User: The target is 7,8-dihydroneopterin aldolase from a Chloroflexota bacterium: MIESSSAHGADRLVIRGLELRCVVGVEDWERRMAQRLVVDVEVRGDFSTAADSDDFREALDYRAPCVQAAEIAAQGEYRLVETLADRIAGAVLRLSDRVEEVSVSVFKPLALAGFGKAEVRVEVVRGR

The starting minibinder is: RTVTVELFEQDDDNYSVTITDEDTGDSVTLELEDVEPNVTTQKEEFDTESLGITYIAVMLNVDEDEGTGQVLVLYKEEGQFNLESVEATVPIQQ

Structure prediction before any mutation:
């Protein structure tokens, strides 16, 4: 009987609740001050080599997506949340050939300001 | 409506922003905690009864070198869908 590695084929590294500051939006006030955003990043790949070896050098550094997201948010200005999400996803996808797919979800707390407690999240998915 | 925005330092890292209606004298105050200079801090409050406002948010960026804060206030009048904004750079008061 062969143990199937396909049972582990779409492994995930999930980062939730990453707080960033970014100039994002089209309104005049949005252009003048960075807003707080909450970003989730999900990385899909095959982590079996890291798990089998127990060697940190075989693992995807889970701090790296956070650093990429923070730099992109801090160093740029964007009109669309979709653009910010796309840039983060692309950078995270390029962190390693072992990254097969990246999902970036951005919560912009002030996007629906004035509509009660309504919330919006924009999710972008990029893959190889 | 016309409002006055005031910024007060409470502790080293805690601030309050008071928005006063110039016609009525009524006010609302939002407390912002863990403020880091040159980093935007923001606070929202929902369902307030002050000033006929159902939603208010404040964004604050403190400039320690100038002793000022850039304050952006976003609010929604009761019965309206439009979001109003007021921005001012004000001195930090004690």
């Amino acid at each position: 009987m062969i143990e199937s590695s396909s049972a582990h084929g779409a492994d995930r590294l999930v980062i939730r609740g990453l707080e960033l500051r970014c100039v994002v939006g089209v309104e005049d006030w949005e252009r003048r001050m960075a807003q707080r955003l909450v970003v989730d990043v999900e990385v899909r790949g095959d982590f079996s080599t890291a798990a089998d070896s127990d060697d940190f050098r075989e693992a995807l550094d889970y701090r790296a997506p956070c650093v990429q997201a923070a730099e992109i948010a801090a160093q740029g200005e964007y009109r669309l949340v979709e653009t910010l999400a796309d840039r983060i996803a692309g950078a995270v996808l390029r962190l390693s050939d072992r990254v097969e797919e990246v999902s970036v979800s951005v919560f912009k707390p002030l996007a629906l300001a004035g509509f009660g407690k309504a919330e919006v999240r924009v999710e972008v998915v990029r893959g190889r | 409506r016309t409002v006055t925005v005031e910024l007060f330092e409470q502790d080293d890292d805690n601030y309050s922003v008071t928005i006063t209606d110039e016609d009525t004298g009524d006010s609302v105050t939002l407390e912002l905690e863990d403020v880091e200079p040159n980093v935007t801090t923001q606070k929202e409050e929902f369902d307030t009864e002050s000033l006929g406002i159902t939603y208010i948010a404040v964004m604050l960026n403190v400039d320690e070198d100038e002793g000022t804060g850039q304050v952006l206030v976003l609010y929604k009048e009761e019965g309206q869908f439009n979001l109003e904004s007021v921005e001012a750079t004000v001195p930090i008061q004690q």

Where do they meet?

Reply: The site spans the target's helical W29 and R32, strand residues R21, Q35 and R36, and loops carrying M33, A34, P109, L110 and A113 through K117. All structures and binding effects here are computed, not measured.

User: Would I regret ordering a binder with T41→Q, Q42→W, L60→F and K76→L? Q42 hydrogen-bonds to the target's R36 backbone, K76 meets G114, L60 grazes M33, and T41 has no stable contact.

Reply: Probably; predicted binding gets worse. W42 lies against target R36 and L110 without the hydrogen bond, while the other three positions behave as before. That lost bond may matter, but no mutation is isolated.

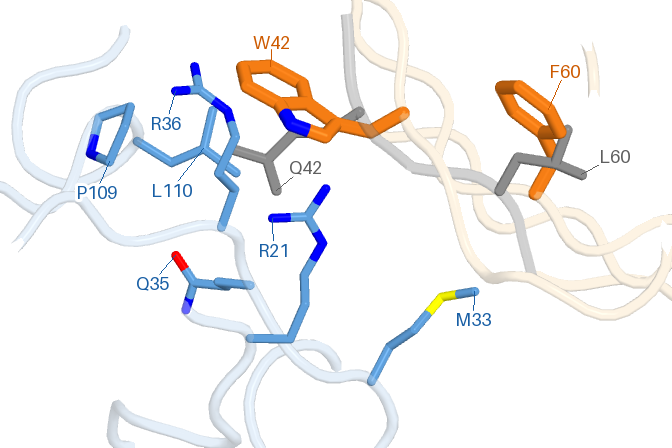
Q42→W and L60→F near target R36, L110 and M33, with old side chains gray, new ones orange and target residues blue. Each close-up shows one of several predicted models, with close polar atoms joined by dashes; the description keeps to bonds found in a majority of the models.

User: Would you expect L83→M to help engagement? This loop leucine rests on target A113.

Reply: No, it should hinder it. Methionine still reaches A113, but binder V39 loses target R21. A more flexible side chain may steady the loop less well.

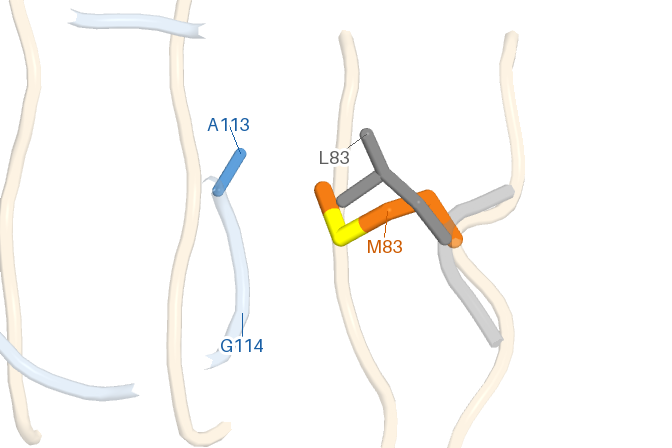
L83→M beside target A113 and G114.

User: If we introduce L83→P at that same A113 contact, should the binder improve?

Reply: Yes, improvement is expected, making this the best design so far. Proline keeps A113, while binder I56 gains it and E44 gains target P109. Proline restricts the backbone, plausibly stiffening the loop in a useful shape.

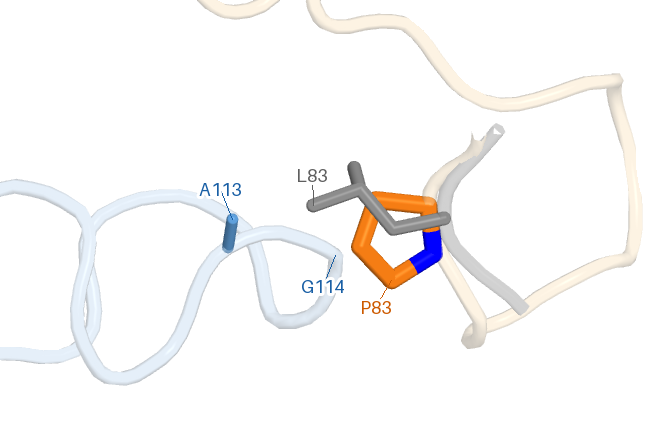
L83→P beside target A113 and G114.

User: How would you classify V39→I, Q42→L, E44→Q and E87→R for affinity? V39 touches target R21, Q42 bonds to R36's backbone, and E44 and E87 form salt bridges with R36 and R32.

Reply: Strongly detrimental in the prediction, with no reliable bound arrangement. Removing both acids and placing an arginine near target R32 probably suits this positively charged surface poorly.

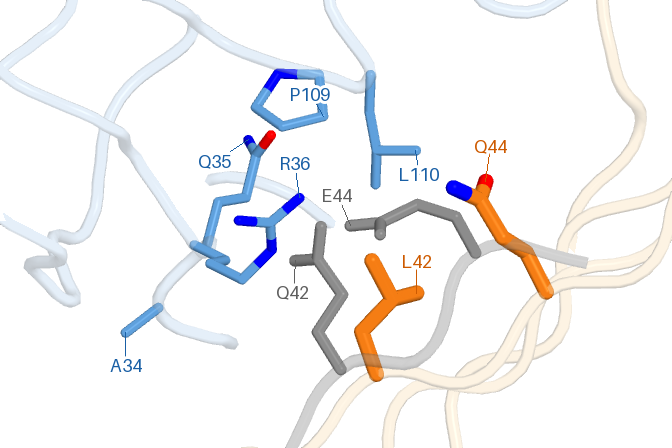
Q42→L and E44→Q laid onto the earlier pose, near target R36, P109 and L110.

User: How is binding affected by L60→V, L72→S, F81→M and E87→D? L60 skims target M33, L72 contacts W29 and M33, F81 meets F115, and E87 pairs with R32.

Reply: Negatively, by prediction. D87 keeps the salt bridge and V60 stays marginal, but S72 and M81 only brush their partners. Thinner hydrophobic contact is a possible cause.

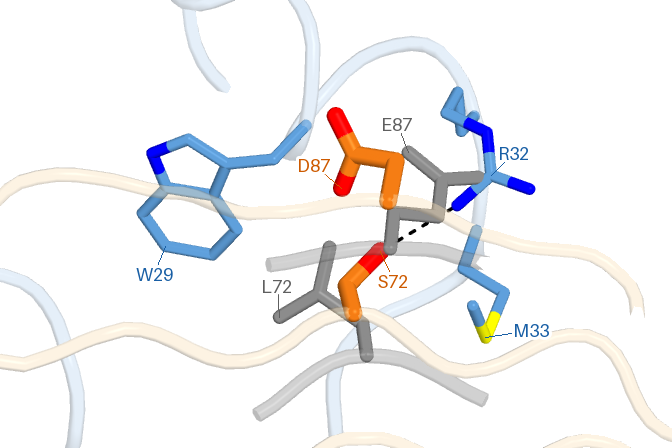
E87→D and L72→S near target W29, R32 and M33.

User: Would I regret E45→Y with F81→V? E45 has no lasting target contact, and F81 leans on F115.

Reply: No, predicted binding improves, and both carry forward. Neither new residue holds a contact. Elsewhere, binder T40 gains a hydrogen bond to target A34's backbone, F46 gains G116, and E44 trades R36 and P109 for L110. The contacts don't clearly explain the gain.

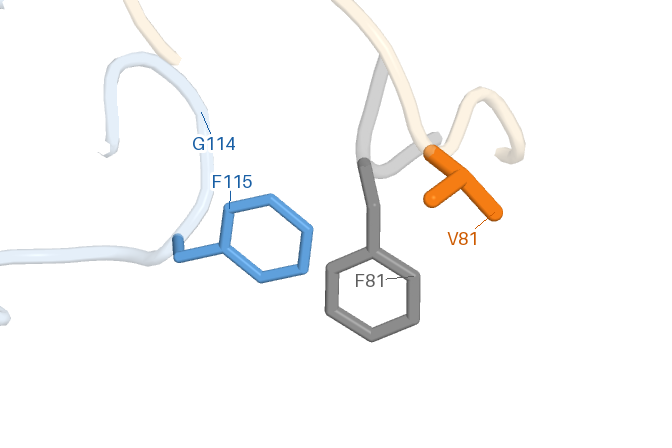
F81→V near target G114 and F115.

User: Should F46→Y help engagement? This loop phenylalanine covers target G116 and K117.

Reply: No, it should hinder it. Tyrosine keeps both contacts, though binder Q70 loses a hydrogen bond to target R32's backbone. The added hydroxyl may be awkward to accommodate.

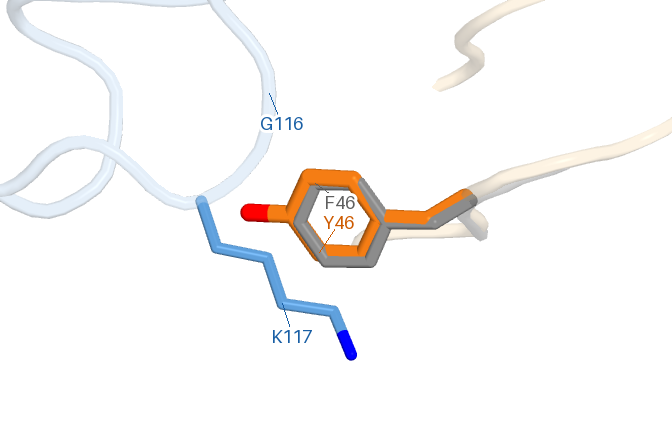
F46→Y beside target G116 and K117.

User: Should we expect improvement from L74→V? This strand leucine sits against target W29.

Reply: No, expect a large decline. Valine still touches W29, but contacts shift elsewhere, and binder T40 loses its bond to target A34. The shorter side chain may seat the tryptophan differently.

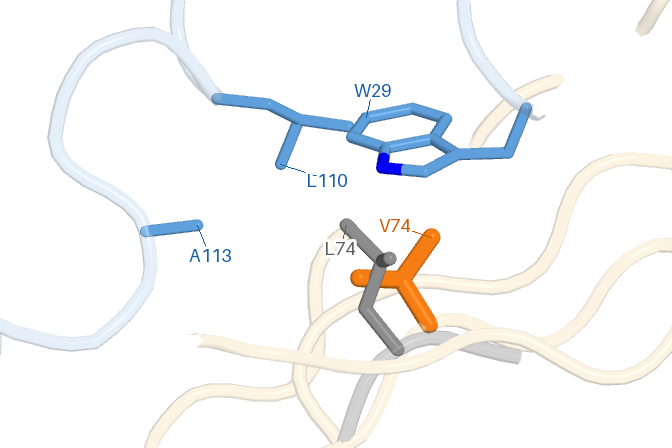
L74→V near target W29, L110 and A113.

User: How would you class V39→T, T40→P, N61→T and L74→K? V39 touches target R21, T40 hydrogen-bonds to R21 and A34, N61 grazes M33, and L74 contacts W29.

Reply: Predicted to be strongly detrimental, leaving no dependable pose. Proline lacks a backbone hydrogen-bond donor, and lysine brings charge to a hydrophobic contact; either could be responsible.

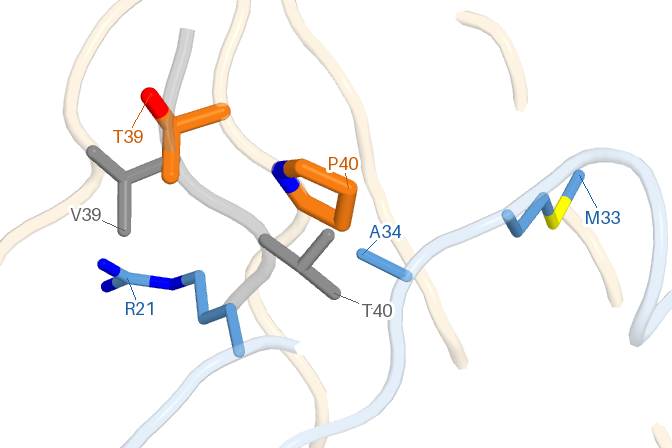
T40→P and V39→T near target R21, M33 and A34.

User: How does binding respond to F46→N and Y55→M? F46 covers target G116 and K117, and Y55 covers A113 and G114.

Reply: Negatively, in the model. N46 retains only K117, and M55 loses contact. Flat rings may suit this glycine-rich loop's exposed backbone, though the two losses can't be separated.

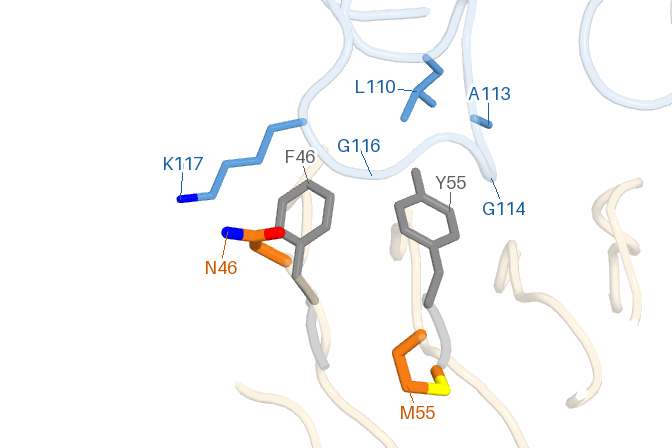
F46→N and Y55→M near target A113, G114, G116 and K117.

User: Would I regret T54→D, Y55→L, Y75→I and E87→Y? T54 and Y75 make no stable contact, Y55 lies over target A113 and G114, and E87 pairs with R32.

Reply: No, predicted binding improves, giving a new best design so far. Y87 rests against target R32 and M33, while D54, L55 and I75 hold no contact. Binder E44 regains its R36 salt bridge, and D47 bonds to G116's backbone. A ring can suit both arginine and methionine, but the credit belongs to the set.

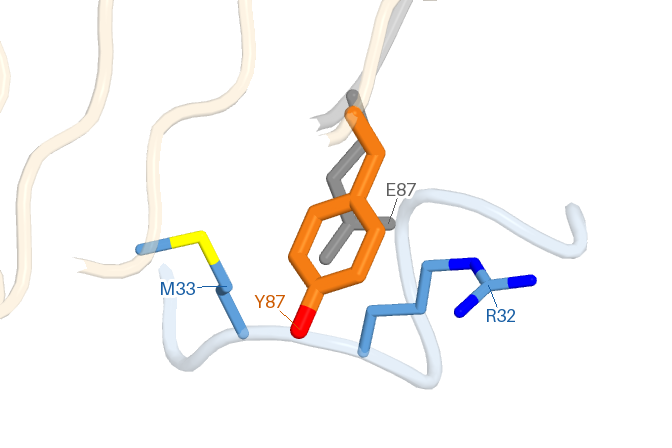
E87→Y beside target R32 and M33.

User: Would you expect L72→F to help? This strand leucine touches target W29 and M33.

Reply: No, it should hinder engagement greatly. Phenylalanine keeps only W29, and binder F46 and D47 lose the target's G116–K117 stretch. The bulkier ring may tilt the binder away.

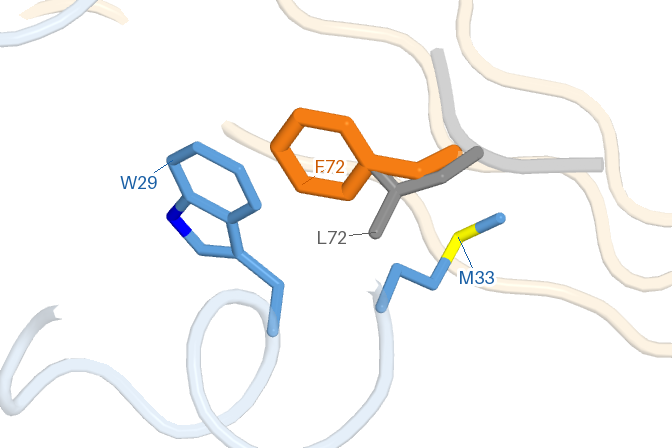
L72→F beside target W29 and M33.

User: Should F46→Y with Y87→L improve the binder? F46 meets target G116 and K117, and Y87 meets R32 and M33.

Reply: No, expect a decline. L87 keeps both partners, but Y46 loses K117 and D47's hydrogen bond disappears. F46→Y also fares worse alone, so leucine may not be to blame.

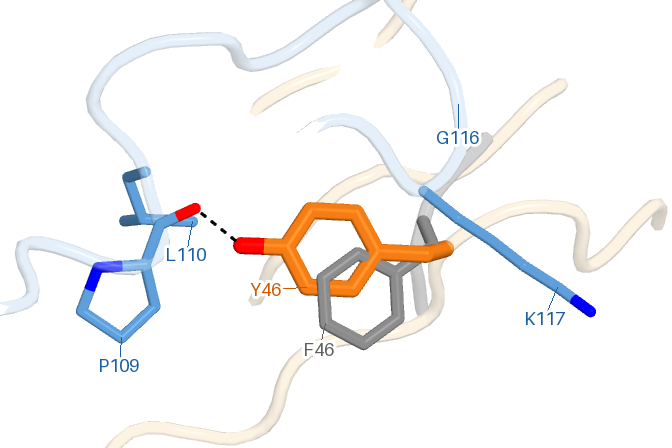
F46→Y near target P109, L110, G116 and K117.

User: How would you classify D47→F, N61→S, V81→I and S85→P? D47 bonds to target G116's backbone, N61 skims M33, V81 now reaches F115, and S85 touches W29.

Reply: Detrimental to predicted affinity. F47 loses contact and I81 merely brushes G114, while S61 and P85 keep their partners. The missing hydrogen bond and F115 contact are plausible causes.

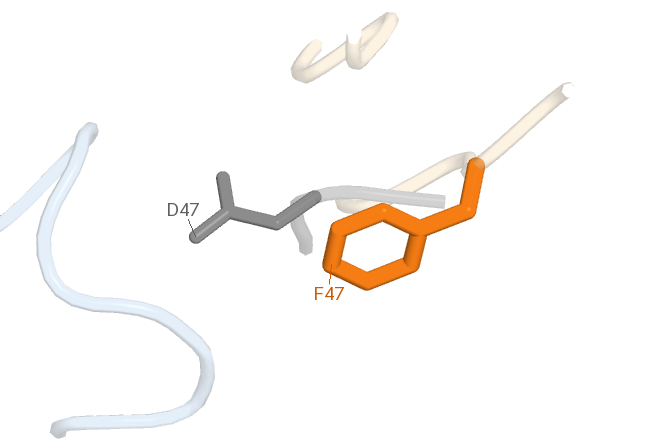
D47→F with the old binder laid onto the new pose and no target residue close enough to draw.

User: How is binding affected by I56→Y, L60→E, P83→E and Y87→H? I56 contacts target A113, L60 and P83 graze M33 and A113 respectively, and Y87 contacts R32 and M33.

Reply: Very negatively in the prediction, which finds no trustworthy complex. Crowding at A113, new charges near nonpolar residues and the lost proline could each contribute.

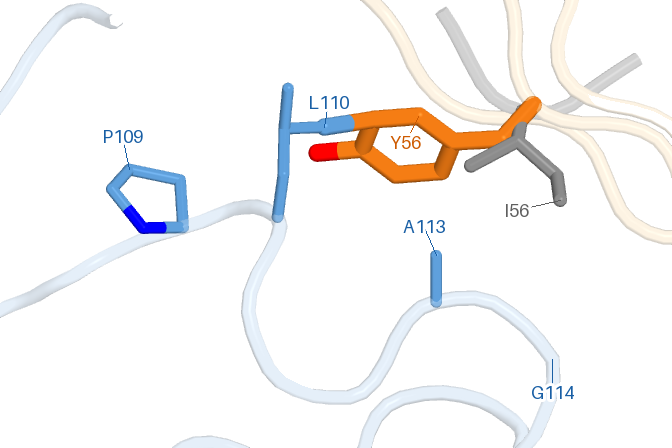
I56→Y near target P109, L110, A113 and G114.

User: Would I regret M59→A with L72→F? M59 spans target W29, M33 and Q35, and L72 touches W29 and M33.

Reply: Probably; predicted binding gets much worse. A59 reaches only M33, F72 only W29, and binder L74 loses W29. Shrinking one neighbor evidently doesn't rescue enlarging the other, and L72→F is already very costly alone.

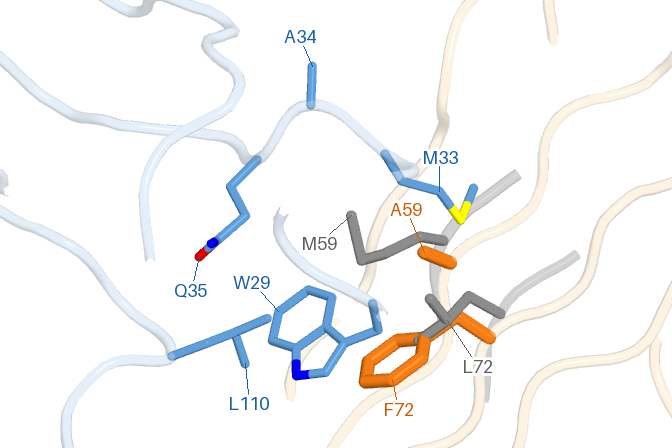
M59→A and L72→F near target W29, M33 and Q35.

User: Would you expect E44→L to help? This strand glutamate pairs with target R36 and touches P109.

Reply: No, it should hinder engagement. Leucine contacts P109 and L110 but cannot form the salt bridge, and D47's bond disappears. An acid probably suits the nearby arginine better, although an earlier design improves while losing that bridge.

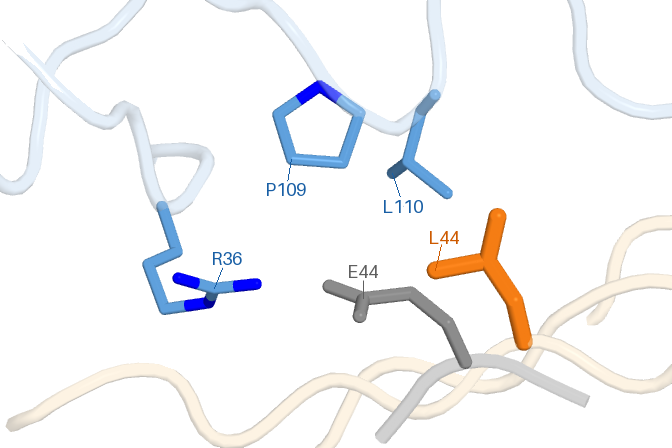
E44→L beside target R36, P109 and L110.

User: Should we expect improvement from T40→Y? This loop threonine bonds through its backbone to target R21, and also to A34's backbone.

Reply: No, expect a large decline. Tyrosine keeps the R21 bond and touches M33 and A34, but loses the A34 bond. Binder contacts with P109, G116 and K117 also drop away, suggesting the ring displaces the binder.

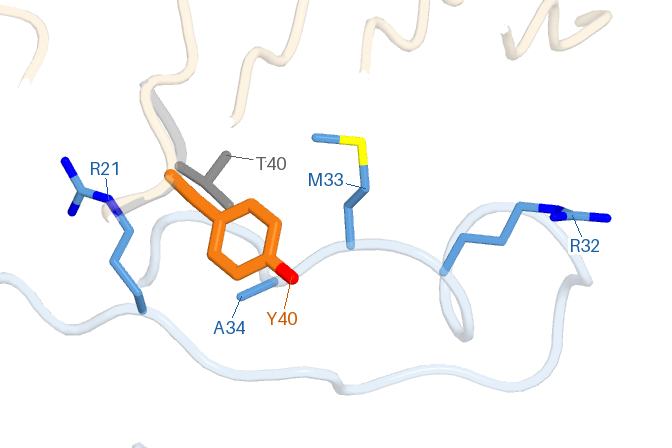
T40→Y near target R21, M33 and A34.

User: Which design comes out best, and what does this target want?

Reply: The best carries E45→Y, T54→D, Y55→L, Y75→I, F81→V, L83→P and E87→Y. Its predicted binding is far better than the start's, with a confidently modelled interface: RTVTVELFEQDDDNYSVTITDEDTGDSVTLELEDVEPNVTTQKEYFDTESLGIDLIAVMLNVDEDEGTGQVLVLIKEEGQVNPESVYATVPIQQ

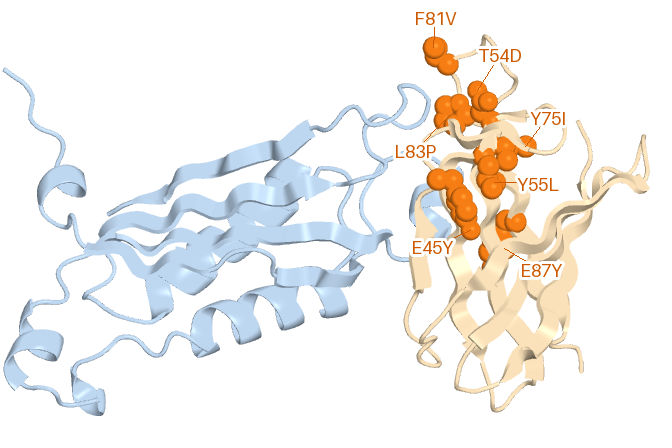
The final complex, with the target pale blue, the binder pale orange and side chains that differ from the start as orange spheres.

The predictions favor a closely fitted hydrophobic patch of binder M59, L72 and L74 around target W29 and M33. They also favor small, polar T40 by target R21 and A34, acidic E44 by R36, F46 over G116 and K117, and proline in the loop at 83. Binder Q42 and D47, which bond to the target's backbone, and Y87, against R32 and M33, look useful too, though none is tested alone.

The predictions disfavor bulky rings at binder positions 40 and 72, a shorter side chain at 74, tyrosine at 46, methionine at 83, and replacing the acid at 44 with leucine.